Let's begin with a histidine. It sits in a loop of our target, ribonuclease T(1) from Methylotuvimicrobium, and side chains from three strands of an 87-residue minibinder gather around it.

Here is the target: MRGFPRWLILVALIVGLAQWWNFDTSIIDEAKTIIGSTEGSTKHDTETAFLPKEAYLTIRRIQQGGPHPYPQDDKTFFNRERHLPQKPRGYYREYTVDTPGLSHRGARRIVTGGQPPQVWYYTDDHYNSFRAFPVPQ

And here is the starting binder: MKIKDVKLELKDGKKVTVFEAEDDNEASAYDIENKINYIVYKKDGKYYYAVYNEKTKKNEEYEFDTLEEAIEFIKKNWGEIGKIFSQ

That histidine is the target's H104, and the site extends to its Q72, R105 and H126. Every mutation is made on the binder, in the best version so far, which I call the working design. All structures and changes in binding come from a model's predictions, not from measurements.

## Mutant 1: position 22

We start with E to H at position 22. This loop glutamate lies close to a like charge, the target's E94. The mutant is predicted to perform far worse than the working design. The model cannot place it reliably, so we have no new contacts to inspect.

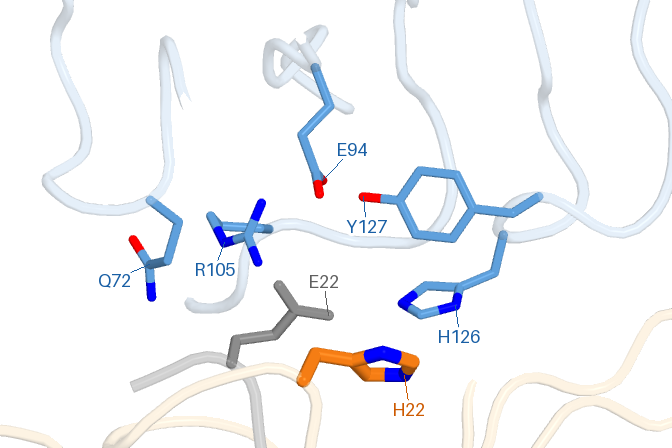
E to H at position 22, with the old side chain gray, the new orange, and target residues including E94 and H126 blue. Each close-up shows one of several predicted models, with close polar atoms joined by dashes; the text goes by what most predictions agree on, which may be fewer bonds.

## Mutant 2: position 22

Now take E to Y at position 22, replacing the same neighbor of the target's E94 with a larger ring. The model expects diminished binding, and again the placement is uncertain.

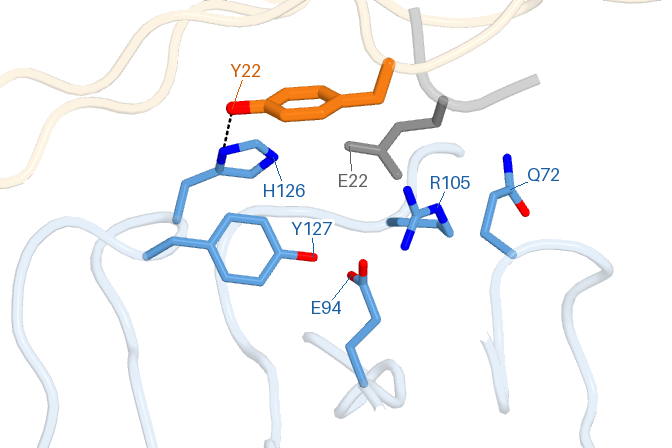
E to Y at position 22, with target E94, R105 and H126.

## Mutant 3: position 22

What about E to L at position 22, trading the charge near the target's E94 for a hydrocarbon? This is expected to weaken the complex greatly, and no dependable pose emerges. With three different replacements losing, I infer that the glutamate supplies something useful, though its starting contacts don't say what.

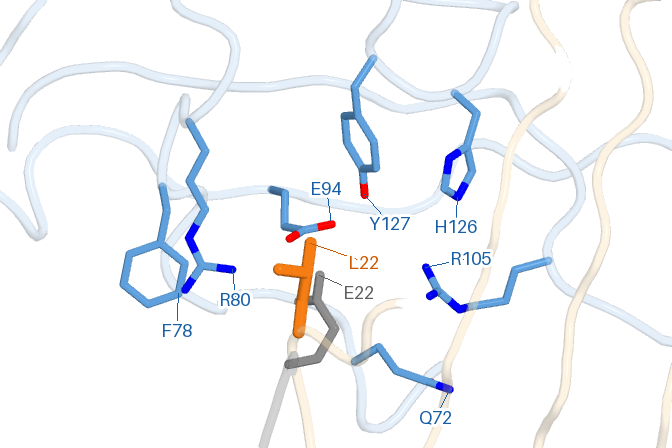
E to L at position 22, with target F78, R80, E94 and H126.

## Mutant 4: position 26

E to L at position 26 replaces a loop residue that forms a salt bridge with the target's R105. On its own, it appears to disfavor predicted binding strongly. The pose is unresolved, but leucine cannot pair with a charge, which is the likely cost.

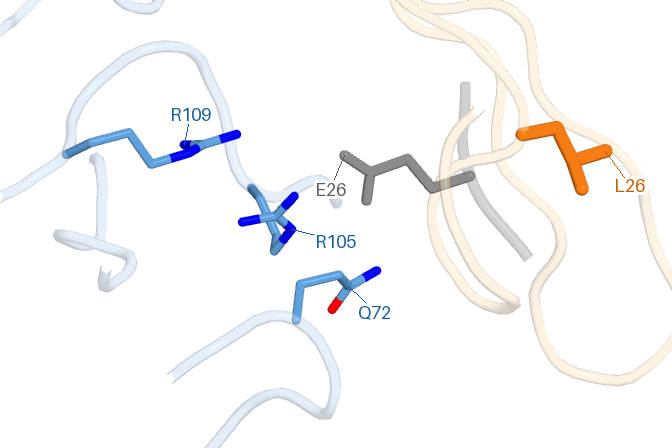
E to L at position 26, laid onto the earlier pose, with target Q72, R105 and R109.

## Mutant 5: position 58

K to H at position 58 changes a strand 6 residue with no steady hold on the target. Predicted performance is on par with the working design, so we keep the lysine. Histidine makes no lasting contact either, although the binder shifts and its N37 stops resting against the target's A107.

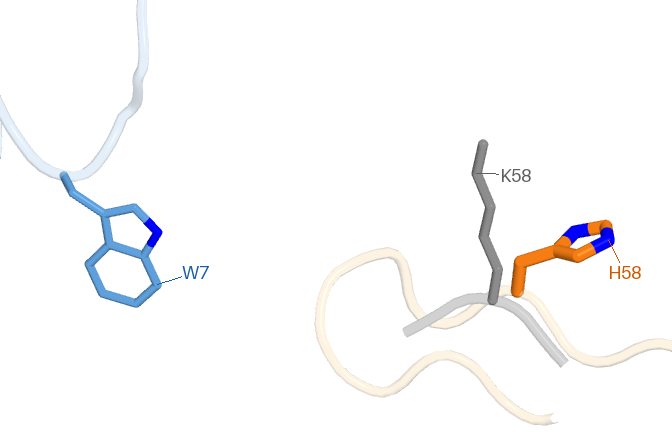
K to H at position 58, with target W7.

## Mutant 6: positions 37 and 60

Here we pair N to F at position 37 with E to K at position 60. The asparagine, in strand 4, touches the target's A107 and hydrogen-bonds to its backbone; the glutamate, in strand 6, has no regular partner.

The model expects greatly improved binding, and both mutations enter the working design. The binder repositions, and its F37 nestles against the target's H104, G106, A107 and H126, while its K60 stays unengaged. The ring's broader packing is the plausible explanation, but we can't separate the two mutations.

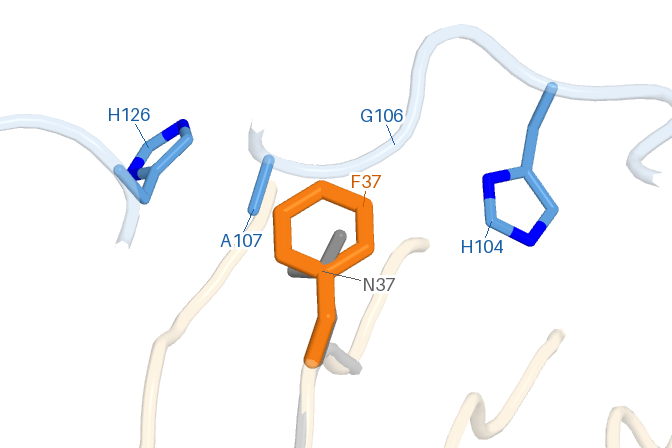
N to F at position 37, the old binder laid onto the new pose, with target H104, G106, A107 and H126.

## Mutant 7: positions 30 and 37

Next come Y to K at position 30 and F to Y at position 37. The tyrosine, in strand 3, lies against the target's A107, D125 and H126, overlapping the patch that the phenylalanine covers. Expect a much weaker complex, says the model, which finds no convincing pose. Lost ring packing at 30, a new hydroxyl at 37, or both could be responsible.

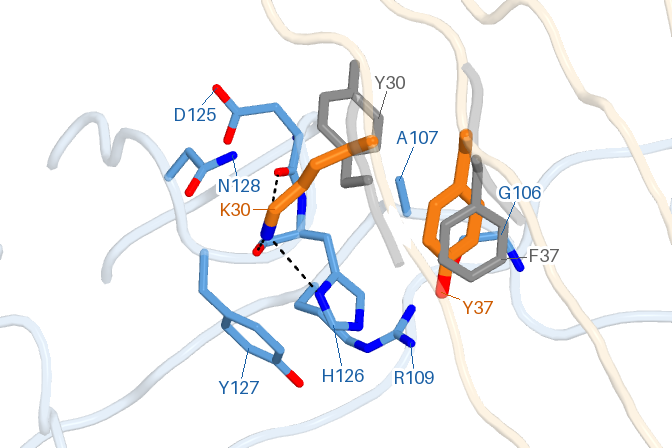
Y to K at position 30 and F to Y at position 37, with target G106, A107, D125 and H126.

## Mutant 8: position 32

I to P at position 32 alters a loop residue touching the target's N128. By itself, it appears neutral for predicted binding, and the isoleucine stays. Proline reaches the same residue, so either side chain seems to serve.

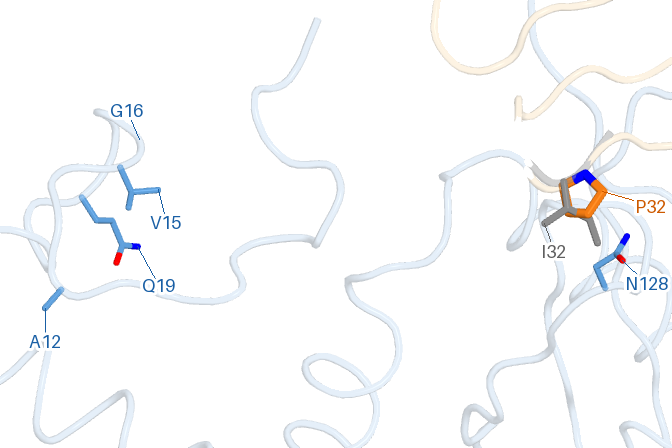
I to P at position 32, with target V15, Q19 and N128.

## Mutant 9: position 25

N to H at position 25 changes a loop residue with no consistent target contact. This mutant is predicted to outperform the working design, and we carry it forward. Histidine leans on the target's P71 and Q72, while the pose shifts and the binder's N59 loses its hydrogen bond to the target's H104. Rings often sit well against proline, and that packing may outweigh the lost bond.

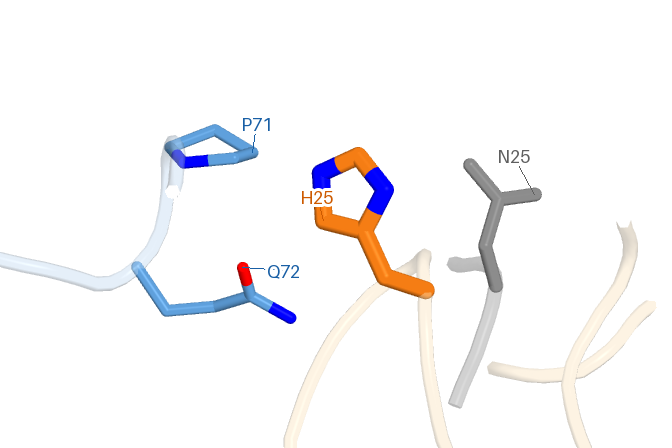
N to H at position 25, the old binder laid onto the new pose, with target P71 and Q72.

## Mutant 10: positions 26 and 57

Consider E to W at position 26 with K to E at position 57. The original glutamate pairs with the target's R105; the lysine, in strand 6, sits near the target's similarly charged R108. The model expects sharply diminished binding and offers no trustworthy placement. Perhaps losing the salt bridge costs more than any relief of repulsion returns.

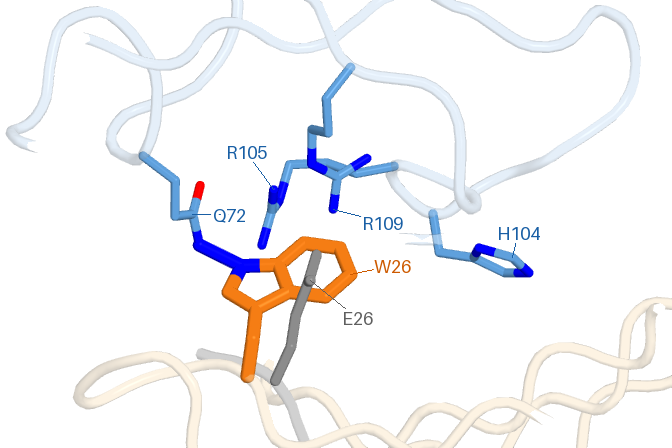
E to W at position 26, with target Q72, H104, R105 and R109.

## Mutant 11: positions 26 and 61

E to V at position 26 comes with E to M at position 61. The first replaces the partner of the target's R105, the second a strand 6 residue hydrogen-bonded to the target's S103. Together they are expected to weaken the complex severely. The pose is uncertain, and losing either polar interaction could contribute.

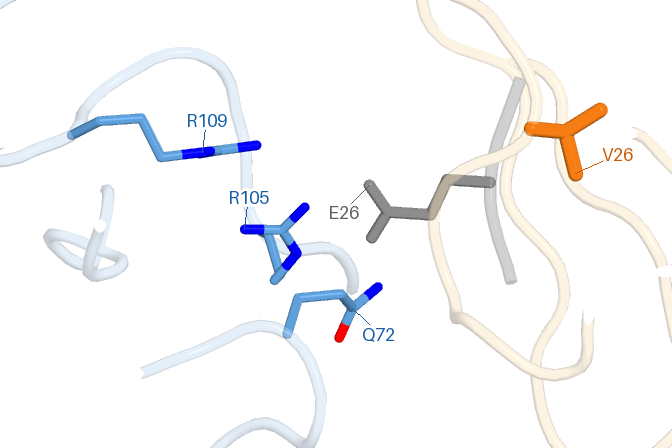
E to V at position 26, laid onto the earlier pose, with target Q72, R105 and R109.

## Mutant 12: position 52

Y to E at position 52 takes us to strand 5, where tyrosine now rests on the target's T99 and L102. Taken alone, it appears highly unfavorable for modelled binding. We get no reliable structure, but a carboxylate is probably a poor neighbor for that nonpolar leucine.

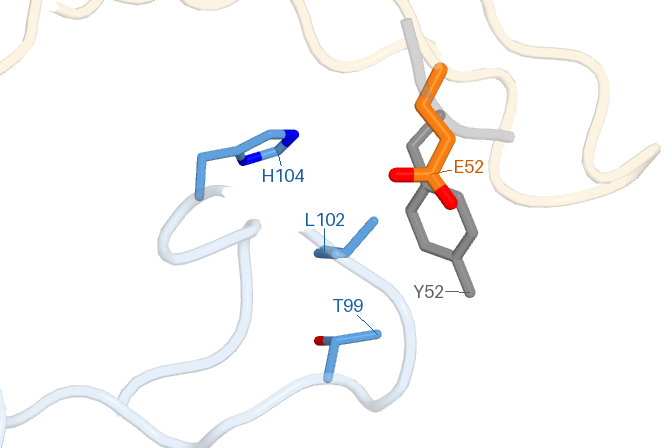
Y to E at position 52, with target T99, L102 and H104.

## Mutant 13: position 41

Y to H at position 41 shortens a strand 4 residue that hydrogen-bonds to the target's S103 and presses against H104. The mutant falls behind the working design in the prediction. Histidine keeps the packing but drops the hydrogen bond, suggesting that tyrosine's reach matters.

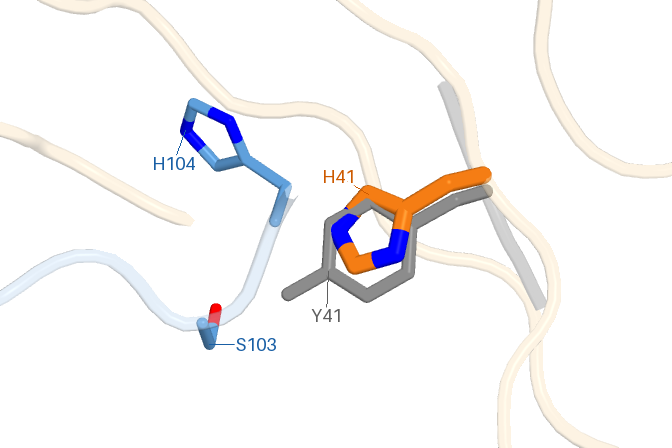
Y to H at position 41, with target S103 and H104.

## Mutant 14: position 30

Y to W at position 30 enlarges the ring lying on the target's A107, D125 and H126. Given this mutation, the model expects much poorer binding. Yet tryptophan keeps those target contacts, adds N128 and hydrogen-bonds to the D125 backbone. The contacts don't explain this result.

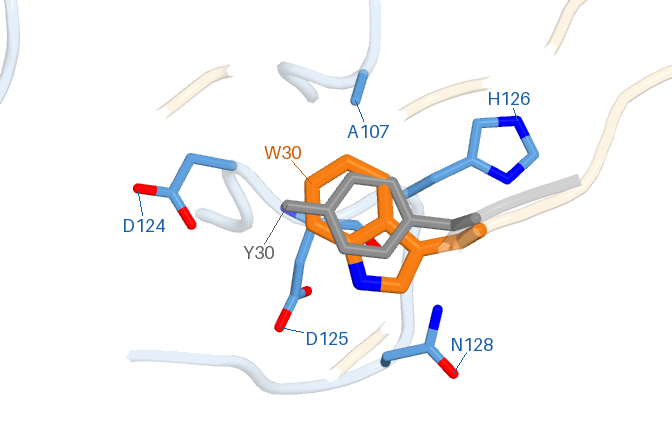
Y to W at position 30, with target A107, D125, H126 and N128.

## Mutant 15: positions 37 and 54

We now combine F to Y at position 37 with E to D at position 54. The phenylalanine meets the target's H104, G106, A107 and H126; the loop glutamate is near the target's acidic D124.

The pair is expected to weaken the complex. Tyrosine retains the packing and hydrogen-bonds to the target's G106 backbone, aspartate remains near D124, and the binder's N59 regains its bond to the target's H104. Burying a hydroxyl may cost more than it repays, though the aspartate could also be responsible.

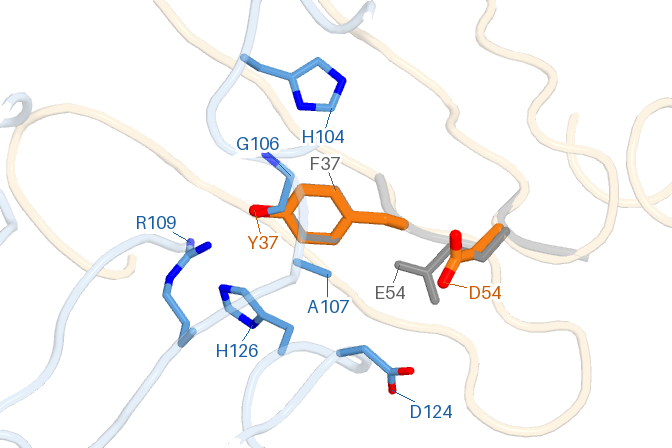
F to Y at position 37 and E to D at position 54, the old binder laid onto the new pose, with target G106, D124 and H126.

## Mutant 16: position 52

Y to L at position 52 swaps the ring on the target's T99 and L102 for a branched hydrocarbon. In isolation, it appears to disfavor computed binding. Leucine touches only L102, the binder moves, and its E26 gains packing against the target's R105. Being nonpolar is apparently not enough here.

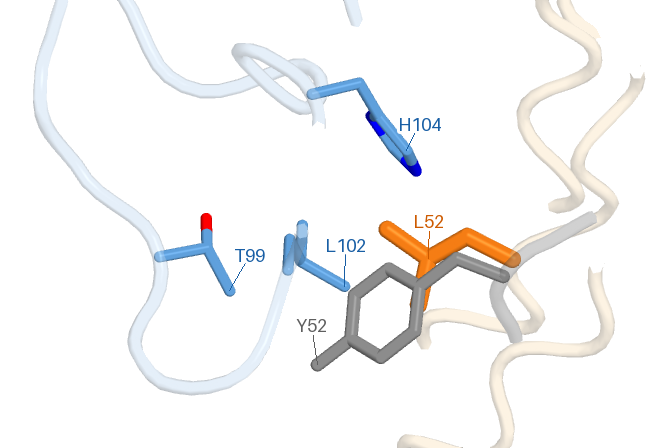
Y to L at position 52, with target T99, L102 and H104.

## Mutant 17: position 33

E to L at position 33 changes a loop residue without a stable target partner. The mutant is predicted to do worse than the working design. Leucine finds no partner either, and the binder's N59 recovers its hydrogen bond to the target's H104, so the contacts leave the decline unexplained.

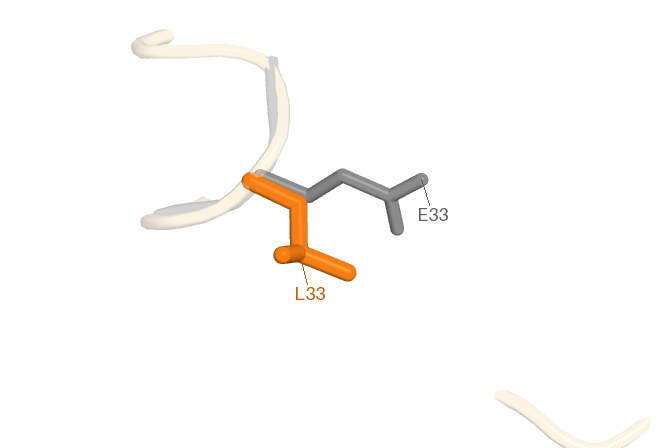
E to L at position 33, the old binder laid onto the new pose, with no target residue near enough to draw.

## Mutant 18: position 52

Y to H at position 52 puts a smaller ring where tyrosine meets the target's T99 and L102. The model expects improved binding, and we adopt the mutation. Histidine touches only L102, just as leucine does, so the difference may lie in its flat, compact shape.

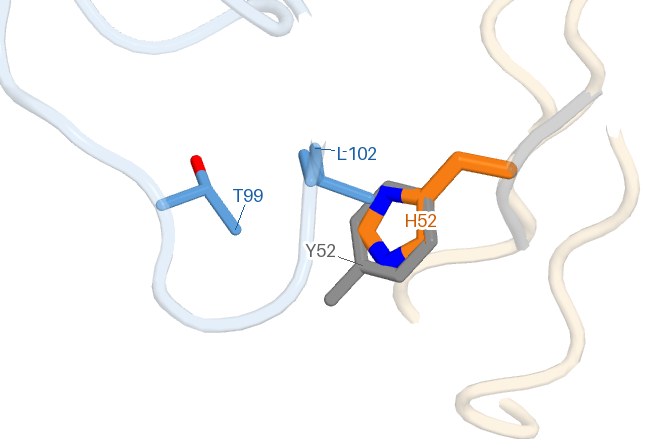
Y to H at position 52, with target T99 and L102.

## What this target wants

That gives us the best design overall, predicted to bind far better than the start. It carries N to H at position 25, N to F at position 37, Y to H at position 52 and E to K at position 60.

Here is its sequence: MKIKDVKLELKDGKKVTVFEAEDDHEASAYDIENKIFYIVYKKDGKYYYAVHNEKTKKNKEYEFDTLEEAIEFIKKNWGEIGKIFSQ

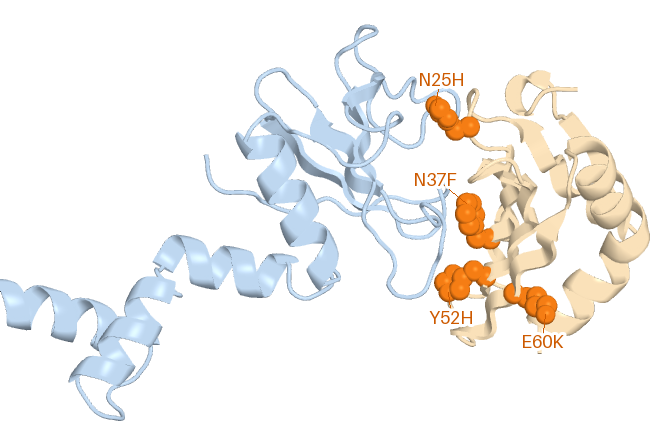
The whole final complex, with the target pale blue, the binder pale orange and side chains that differ from the start as orange spheres.

The predictions favor an aromatic center: the binder's Y30 and F37 over the target's A107 and H126, and its Y41, alongside I39, against the target's H104. Remember that F37 arrives together with K60. On the flanks, they favor histidine at 25 for the target's P71 and Q72, and at 52 for its L102.

They also favor keeping glutamate at 22 and 26. In the final model, the binder's E22 hydrogen-bonds to the target's H126, and its E26 pairs with the target's R105 and hydrogen-bonds to Q72. The binder's E54 and E61 engage the target's R108 and S103, respectively, though neither is mutated alone.

What the predictions discourage is removing the acids at 22, 26 or 33, enlarging the ring at 30, shortening it at 41, or giving it up at 52.